The target was integration host factor from Collinsella, possibly a single domain of the protein. Its binding site combined helical segments with loops rich in arginine and lysine.

Target sequence: MSDSANKLPALTDEQRRANLEKATAVRKERKALLDLVRQGSVTFEQASADPKYWRIPVVRLLIAVPGVGKTKATQLMAQAGIAPNRRVKGLGRRQRDYIIAHLPGFKD

Starting nanobody (VHH) sequence: QVQLQESGGGLVQAGGSLRLSCAASGTTLSDYVVGWYRQAPGKERELVASIKPDGFTGYADSVKGRFTISRDNAKNTVYLQMNSLKPEDTAVYYCAVDDPADDDDDDDYDYWGQGTQVTVSS

Modelled complex:
């Protein structure tokens, strides 16, 4: 409600409920997609090529990769020249290839 | 002002092919992530295929190997070649553009076309 909103309108209860339901559905979908990565069922290479993952922040996808924590994810992004809030849809081919080449287990 | 116009839909027998076109005015499509979506009656709109500004493409599992997204920069047009069509591909198909640098949390696309109907008879 703060600085990110240009106005503070009086939302109806219906509007507020609809906004919350949409946000919850998006969060659930992203969690399910990331769980596949955490389980090792989907690699970073596969996920980054799948448009279902393209709206997920790169940092969150990286942290889901087994063996990659927040420190490694942040370091890889800085080394590849990826903005901290970049989503997968905004990854260039060179940036994607850099990450793939520097992840644990690259040569499966 | 950005406008997207889909065309190329129609009625086709199962196993047939169609090519959809998404032509744009007021913007350069090669600067955006361009996606094809479809919505069948009573179902939610679903992503079919997308192409990034650098040409990288992605597909829904249900259409991989049958559908191909491509872009003609000279015509400012994105295509969806649909082969081996099935009755379950019946839907209204929409193109949409999304800013690759957008970092907000919503799922809203910047612009949508009006849609083109594809009907696949058995």
């Amino acid at each position: 409600m703060s600085d990110s909103a240009n106005k503070l309108p009086a939302l109806t209860d219906e509007q507020r409920r609809a906004n919350l339901e949409k946000a919850t559905a998006v969060r659930k979908e992203r969690k399910a997609l990331l769980d596949l990565v955490r389980q090792g069922s989907v690699t970073f290479e596969q996920a980054s090529a799948d448009p279902k993952y393209w709206r997920i922040p790169v940092v969150r996808l990286l942290i889901a990769v087994p063996g990659v924590g927040k420190t490694k994810a942040t370091q890889l992004m800085a080394q590849a020249g990826i903005a901290p809030n970049r989503r997968v849809k905004g990854l260039g081919r060179r940036q994607r290839d850099y990450i793939i080449a520097h992840l644990p287990g690259f040569k499966d | 002002q950005v406008q997207l116009q889909e065309s190329g839909g129609g009625l086709v027998q199962a196993g047939g092919s169609l090519r959809l076109s998404c032509a744009a005015s007021g913007t350069t499509l090669s600067d955006y992530v361009v996606g094809w979506y479809r919505q069948a009656p009573g179902k939610e709109r679903e992503l079919v295929a997308s192409i990034k500004p650098d040409g990288f493409t992605g597909y829904a599992d249900s259409v991989k190997g049958r559908f191909t997204i491509s872009r003609d920069n000279a015509k400012n047009t994105v295509y969806l070649q649909m082969n081996s069509l099935k009755p379950e591909d019946t839907a209204v198909y929409y193109c949409a553009v999304d800013d690759p640098a957008d970092d907000d949390d919503d799922d809203d696309y910047d612009y949508w076309g009006q849609g083109t109907q594809v009907t696949v008879s058995s």

Residues are numbered sequentially along each chain, not by an antibody scheme. All interfaces were computer-generated models, and the effects on binding were predicted from them rather than measured. In the starting model, the binder's CDR1 and CDR2 gathered around target W54, while its aspartate-rich CDR3 faced target R55, R87 and K89. Each trial mutated the baseline, meaning the best design up to that point.

Trial 1 introduced V33P in CDR1, where the valine rested against target W54. The mutation was likely a major setback. No reliable binding pose emerged. Proline may have distorted the backbone supporting this contact, since it restricts rotation and lacks an amide hydrogen.

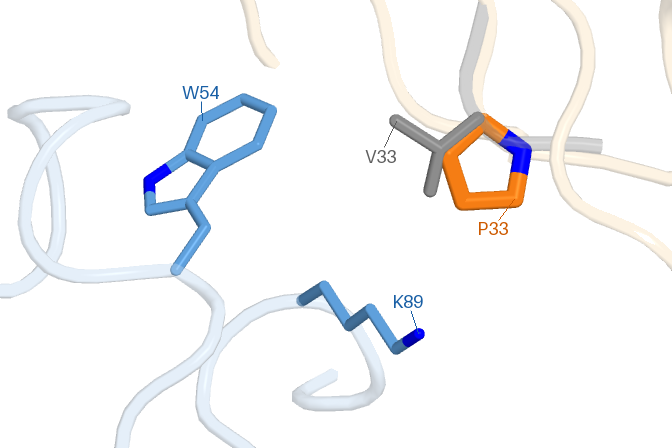
V33P overlaid on the baseline pose near target W54 and K89, with the old side chain gray, the new one orange and target residues blue. The close-ups each come from a single predicted structure, whose polar contacts are dashed; the text counts only contacts that most of the models share.

Trial 2 made D103S in CDR3, at a residue whose backbone hydrogen-bonded to target R87. Predicted binding held about level, and the mutation was not kept. The serine contacted and hydrogen-bonded to target N85, perhaps trading one polar interaction for another of similar worth.

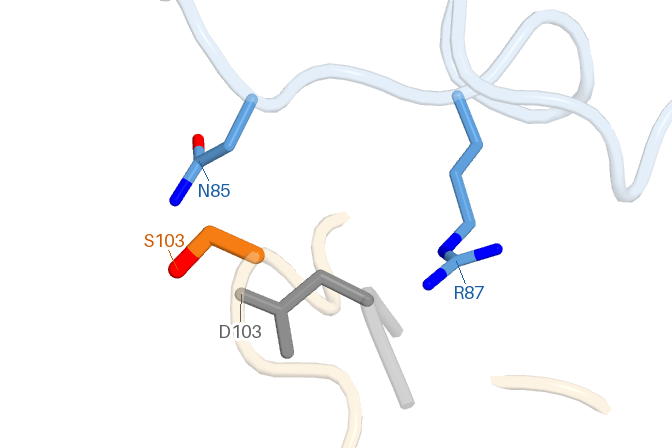
D103S with target N85 and R87.

Trial 3 combined K52Y/D54W in CDR2. Binder K52 lay against target W54 and K89 and hydrogen-bonded to the backbone of target V88 and L91, while binder D54 bonded to the backbone of target R93. According to the prediction, the variant bound far worse than the baseline. It could not be placed with confidence. Two bulky rings may have disrupted these polar contacts, although their separate effects were unresolved.

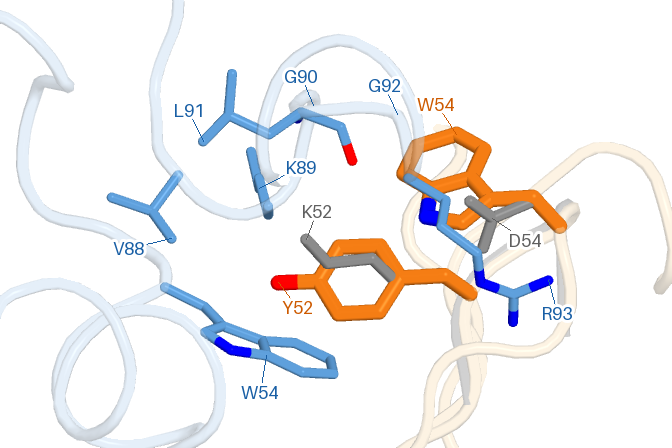
K52Y/D54W overlaid on the baseline pose near target W54 and V88 through R93.

Trial 4 placed A101Y in CDR3, where the alanine had no stable contact with the target. Against the baseline, it won on predicted binding and was carried forward. The tyrosine lay against target R86 and G90, and neighboring binder P100 gained a backbone-to-backbone hydrogen bond with that glycine. The ring probably covered unused surface and steadied the two loops against each other.

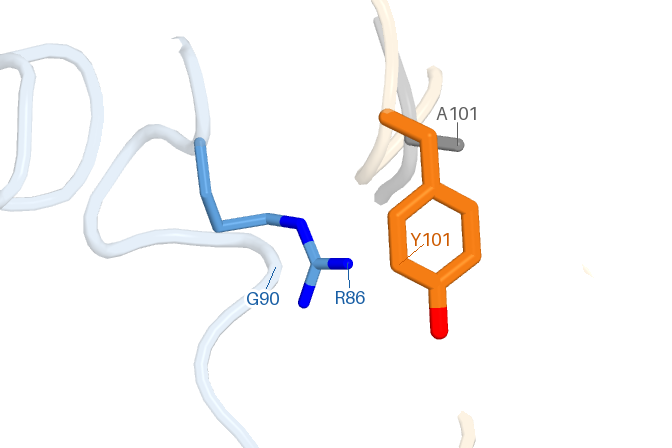
A101Y with target R86 and G90.

Trial 5 tested K52T/D98M, replacing both the lysine that bonded to the target backbone and a CDR3 aspartate salt-bridged to target R55 and K89. With these mutations, predicted binding fell sharply. The model gave no dependable pose. Threonine was probably too short to reach the lysine's partners, and methionine could not form salt bridges, but the trial did not separate these losses.

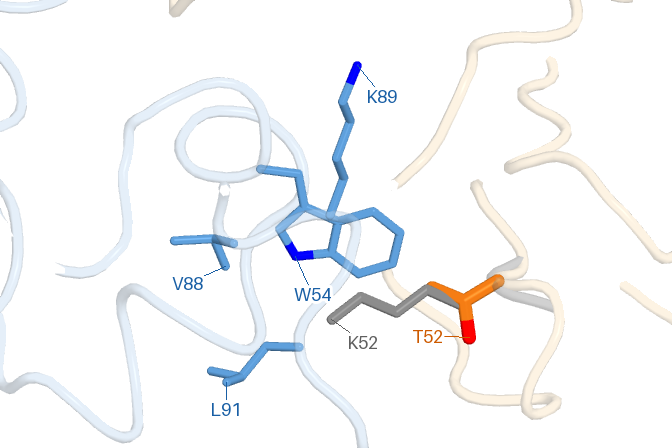
K52T overlaid on the baseline pose near target W54, V88, K89 and L91.

Trial 6 made K52L alone, changing the residue that linked target W54 to the V88–L91 loop. This was likely a large setback. Again no pose was trustworthy. Leucine offers hydrocarbon surface but no side-chain hydrogen-bond donor, which suggested that the lysine's reach and its bonds to backbone carbonyls were central to the interface.

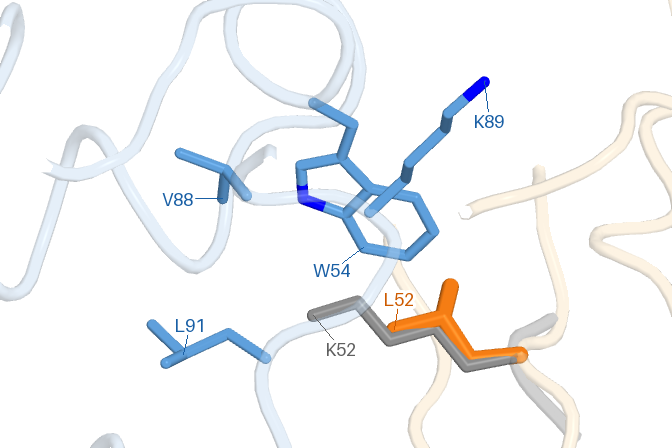
K52L overlaid on the baseline pose near target W54, V88, K89 and L91.

Trial 7, K52Y/G58Q, changed the same lysine together with a CDR2 glycine that only grazed target A49, P51 and W54. The predicted consequence was much weaker binding. No convincing pose was found. Glutamine may have crowded the site, but loss of binder K52 was the simplest explanation, since every variant lacking it had fared similarly.

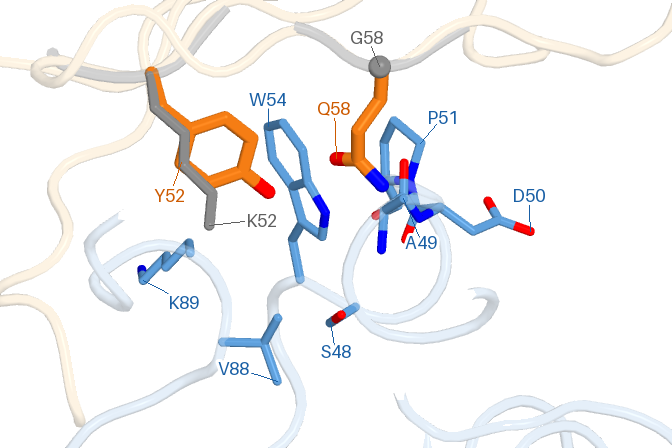
K52Y/G58Q overlaid on the baseline pose near target S48 through P51, W54, V88 and K89.

Trial 8 introduced D102Y at a CDR3 position in marginal contact with target R87 and K89. The variant was predicted to bind worse than the baseline and was dropped. The tyrosine only brushed target K89, and the hydrogen bond between binder P100 and target G90 disappeared. The ring may have disturbed the loop without finding a surface of its own.

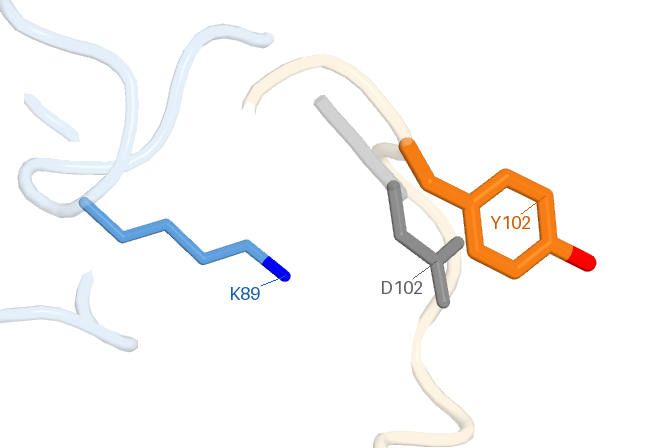
D102Y with target K89.

Trial 9 made T57A in CDR2, where the threonine scarcely reached target W54. The mutation beat the baseline on predicted binding and was retained alongside A101Y. Alanine made equally little contact, so the contacts did not explain the gain.

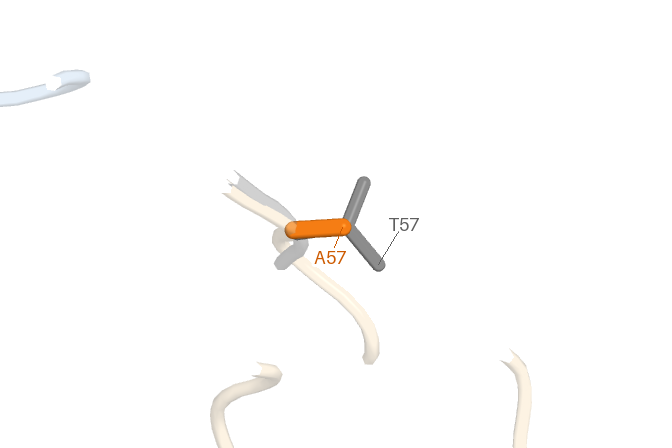
T57A, with no target residue close enough to be drawn.

Trial 10 tested D102N, at the aspartate that skirted target R87 and K89. Predicted binding stayed about the same, and the baseline was unchanged. The asparagine's backbone hydrogen-bonded to target K89. Among other adjustments, binder D103 gained a salt bridge with target R86 and lost a hydrogen bond to target N85. These rearrangements apparently brought little net benefit.

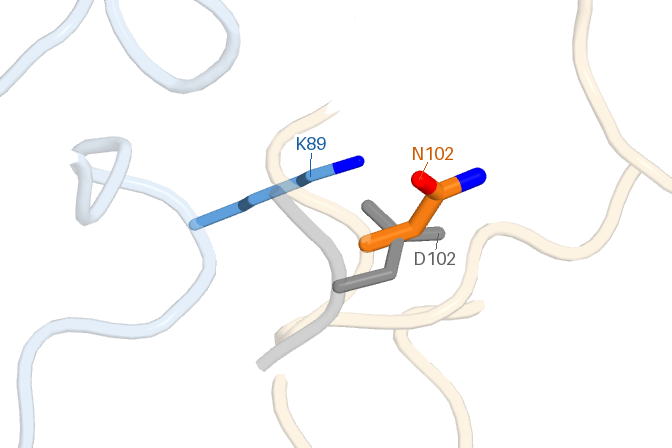
D102N with target K89.

Trial 11, Y101A, removed the ring lying against target R86 and G90. The reversal was likely a setback, so the tyrosine stayed. Alanine made no lasting contact, and binder P100 lost its bond to target G90, supporting the inference that the ring held this stretch of CDR3 in place.

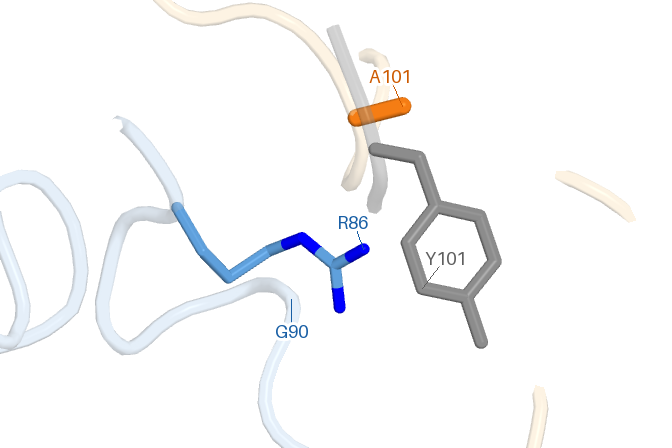
Y101A with target R86 and G90.

Trial 12 introduced D110L at a CDR3 residue with no persistent target contact. Predicted binding improved, and the mutation joined the baseline. Leucine made no steady contact either, but binder F56 gained contact with target R93. A backbone hydrogen bond to target R55 also passed from binder D106 to D107, which lost contact with target V26. The benefit was probably indirect, perhaps arising from loop shape or reduced repulsion among the aspartates.

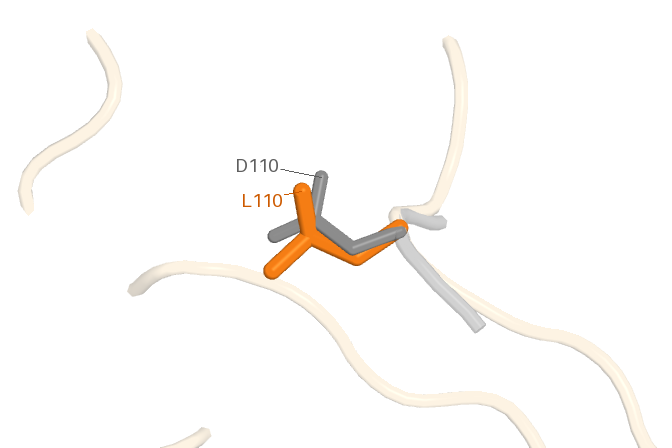
D110L, with no target residue near enough to be shown.

Trial 13 made D104N in CDR3, where the baseline's backbone hydrogen-bonded to target R87. According to the prediction, the variant bound about as well as the baseline, and it was not adopted. Asparagine preserved the bond, as expected for an interaction made through the main chain.

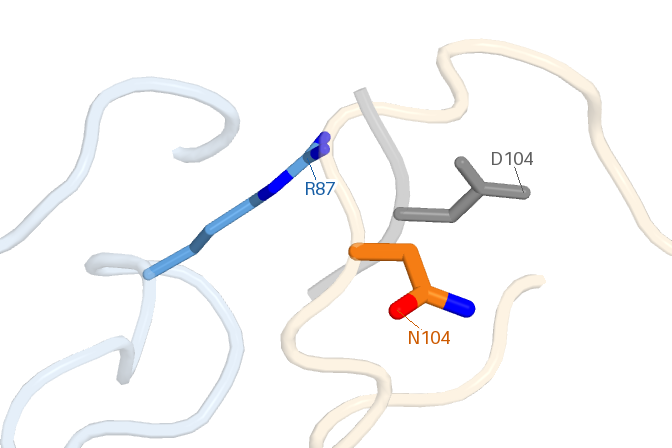
D104N with target R87.

Trial 14 tested D98L, replacing the aspartate paired with target R55 and K89. It roughly tied with the baseline on predicted binding and was set aside. Leucine lost both salt bridges but lay against the same two residues, while binder D103 gained a salt bridge with target R86. Nonpolar contact with the long basic side chains, together with adjustments in the loop, may have compensated.

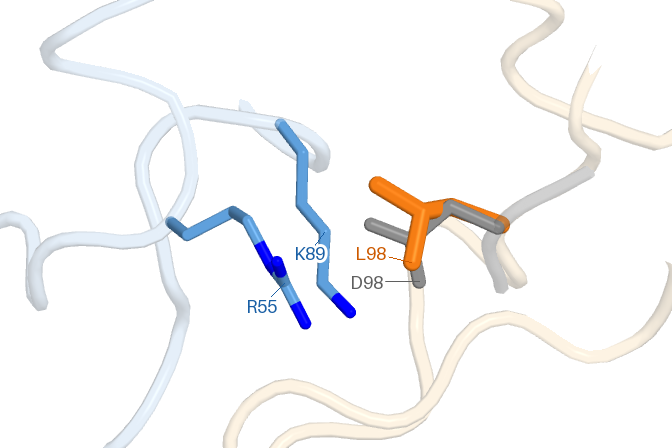
D98L with target R55 and K89.

Trial 15 introduced D102Q at the position lightly touching target R87 and K89. Predicted binding hardly moved, and the baseline stood. The pose shifted, although the glutamine remained peripheral. Binder D108 formed salt bridges with target R30, R55 and R87 as binder D107 lost its links to the first two, suggesting that one aspartate could stand in for another.

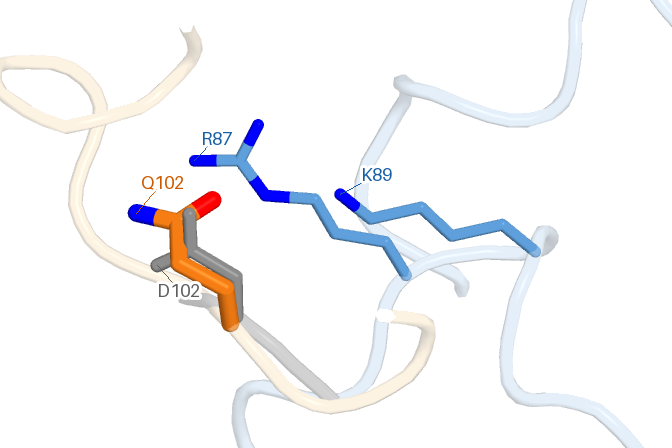
D102Q with target R87 and K89, with the earlier binder overlaid on the new pose.

Trial 16 combined D31I/D102N. Binder D31 in CDR1 had no stable target contact, and D102 only grazed target R87 and K89. The pair was likely an improvement and became the baseline. Neither new residue made closer contact. Binder D103 exchanged its bond to target N85 for a salt bridge with target R86, and binder S50 lost contact with target P51. That exchange had also occurred in neutral trials, so the contacts left the gain unexplained. D102N had been neutral on an earlier baseline, which hinted at a role for D31I, but D31I was never tested alone.

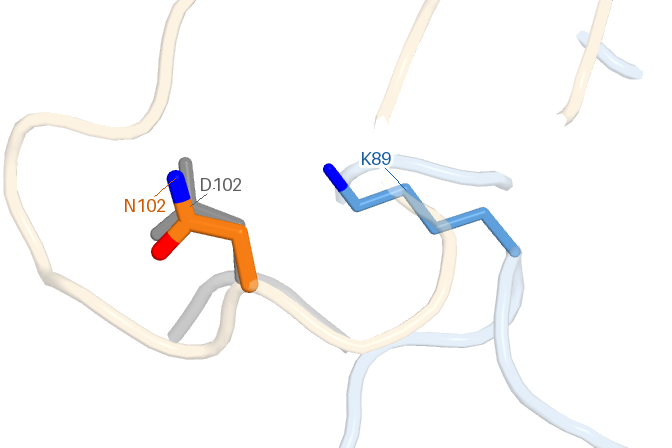
D102N with target K89.

Trial 17 made D108P in CDR3, where the aspartate made only glancing contact with target R55. Predicted binding held steady, and the mutation was not kept. Proline made the same slight contact, suggesting that this part of the loop tolerated a constrained backbone.

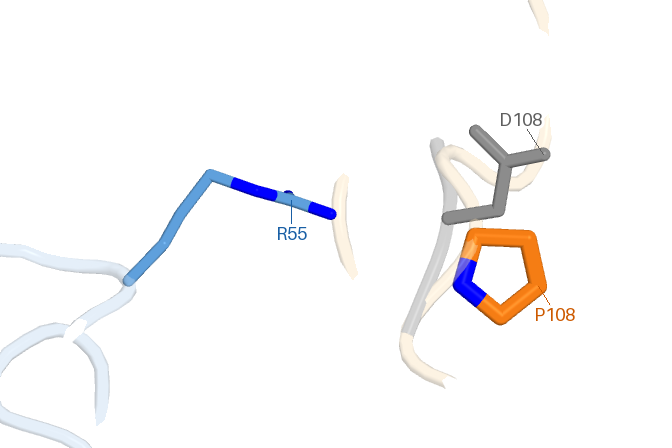
D108P with target R55.

The best design overall carried D31I/T57A/A101Y/D102N/D110L. It was predicted to bind far better than the starting nanobody, and its interface was modelled with confidence.

Final sequence: QVQLQESGGGLVQAGGSLRLSCAASGTTLSIYVVGWYRQAPGKERELVASIKPDGFAGYADSVKGRFTISRDNAKNTVYLQMNSLKPEDTAVYYCAVDDPYNDDDDDDYLYWGQGTQVTVSS

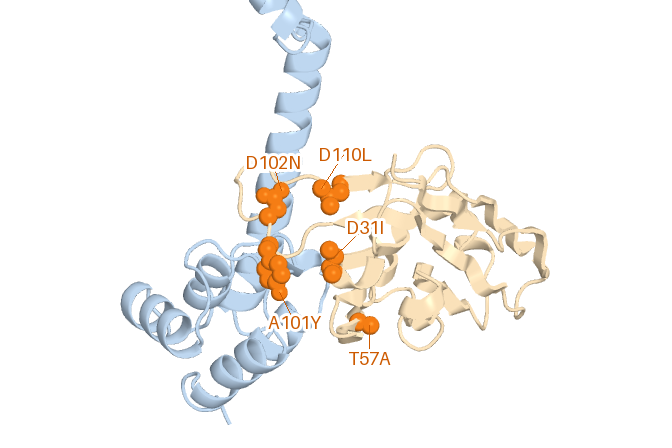
The final complex, with the target pale blue, the binder pale orange and the side chains that differ from the start shown as orange spheres.

Overall, the predictions favored a binder that surrounded target W54 with V33, S50, K52 and F56, with the lysine at position 52 also donating hydrogen bonds to the backbone of target V88 and L91. They favored tyrosine at binder position 101, against target R86 and G90, and a CDR3 that kept acidic partners for target R55, R86 and K89, supplied by binder D98, D103 and D107. Not every aspartate was needed: positions 98, 103, 104 and 108 each tolerated a neutral replacement, and the best design had hydrophobic residues at 31 and 110, alanine at 57 and asparagine at 102. The predictions argued against proline at binder position 33, tyrosine at 102 and every tested replacement of binder K52.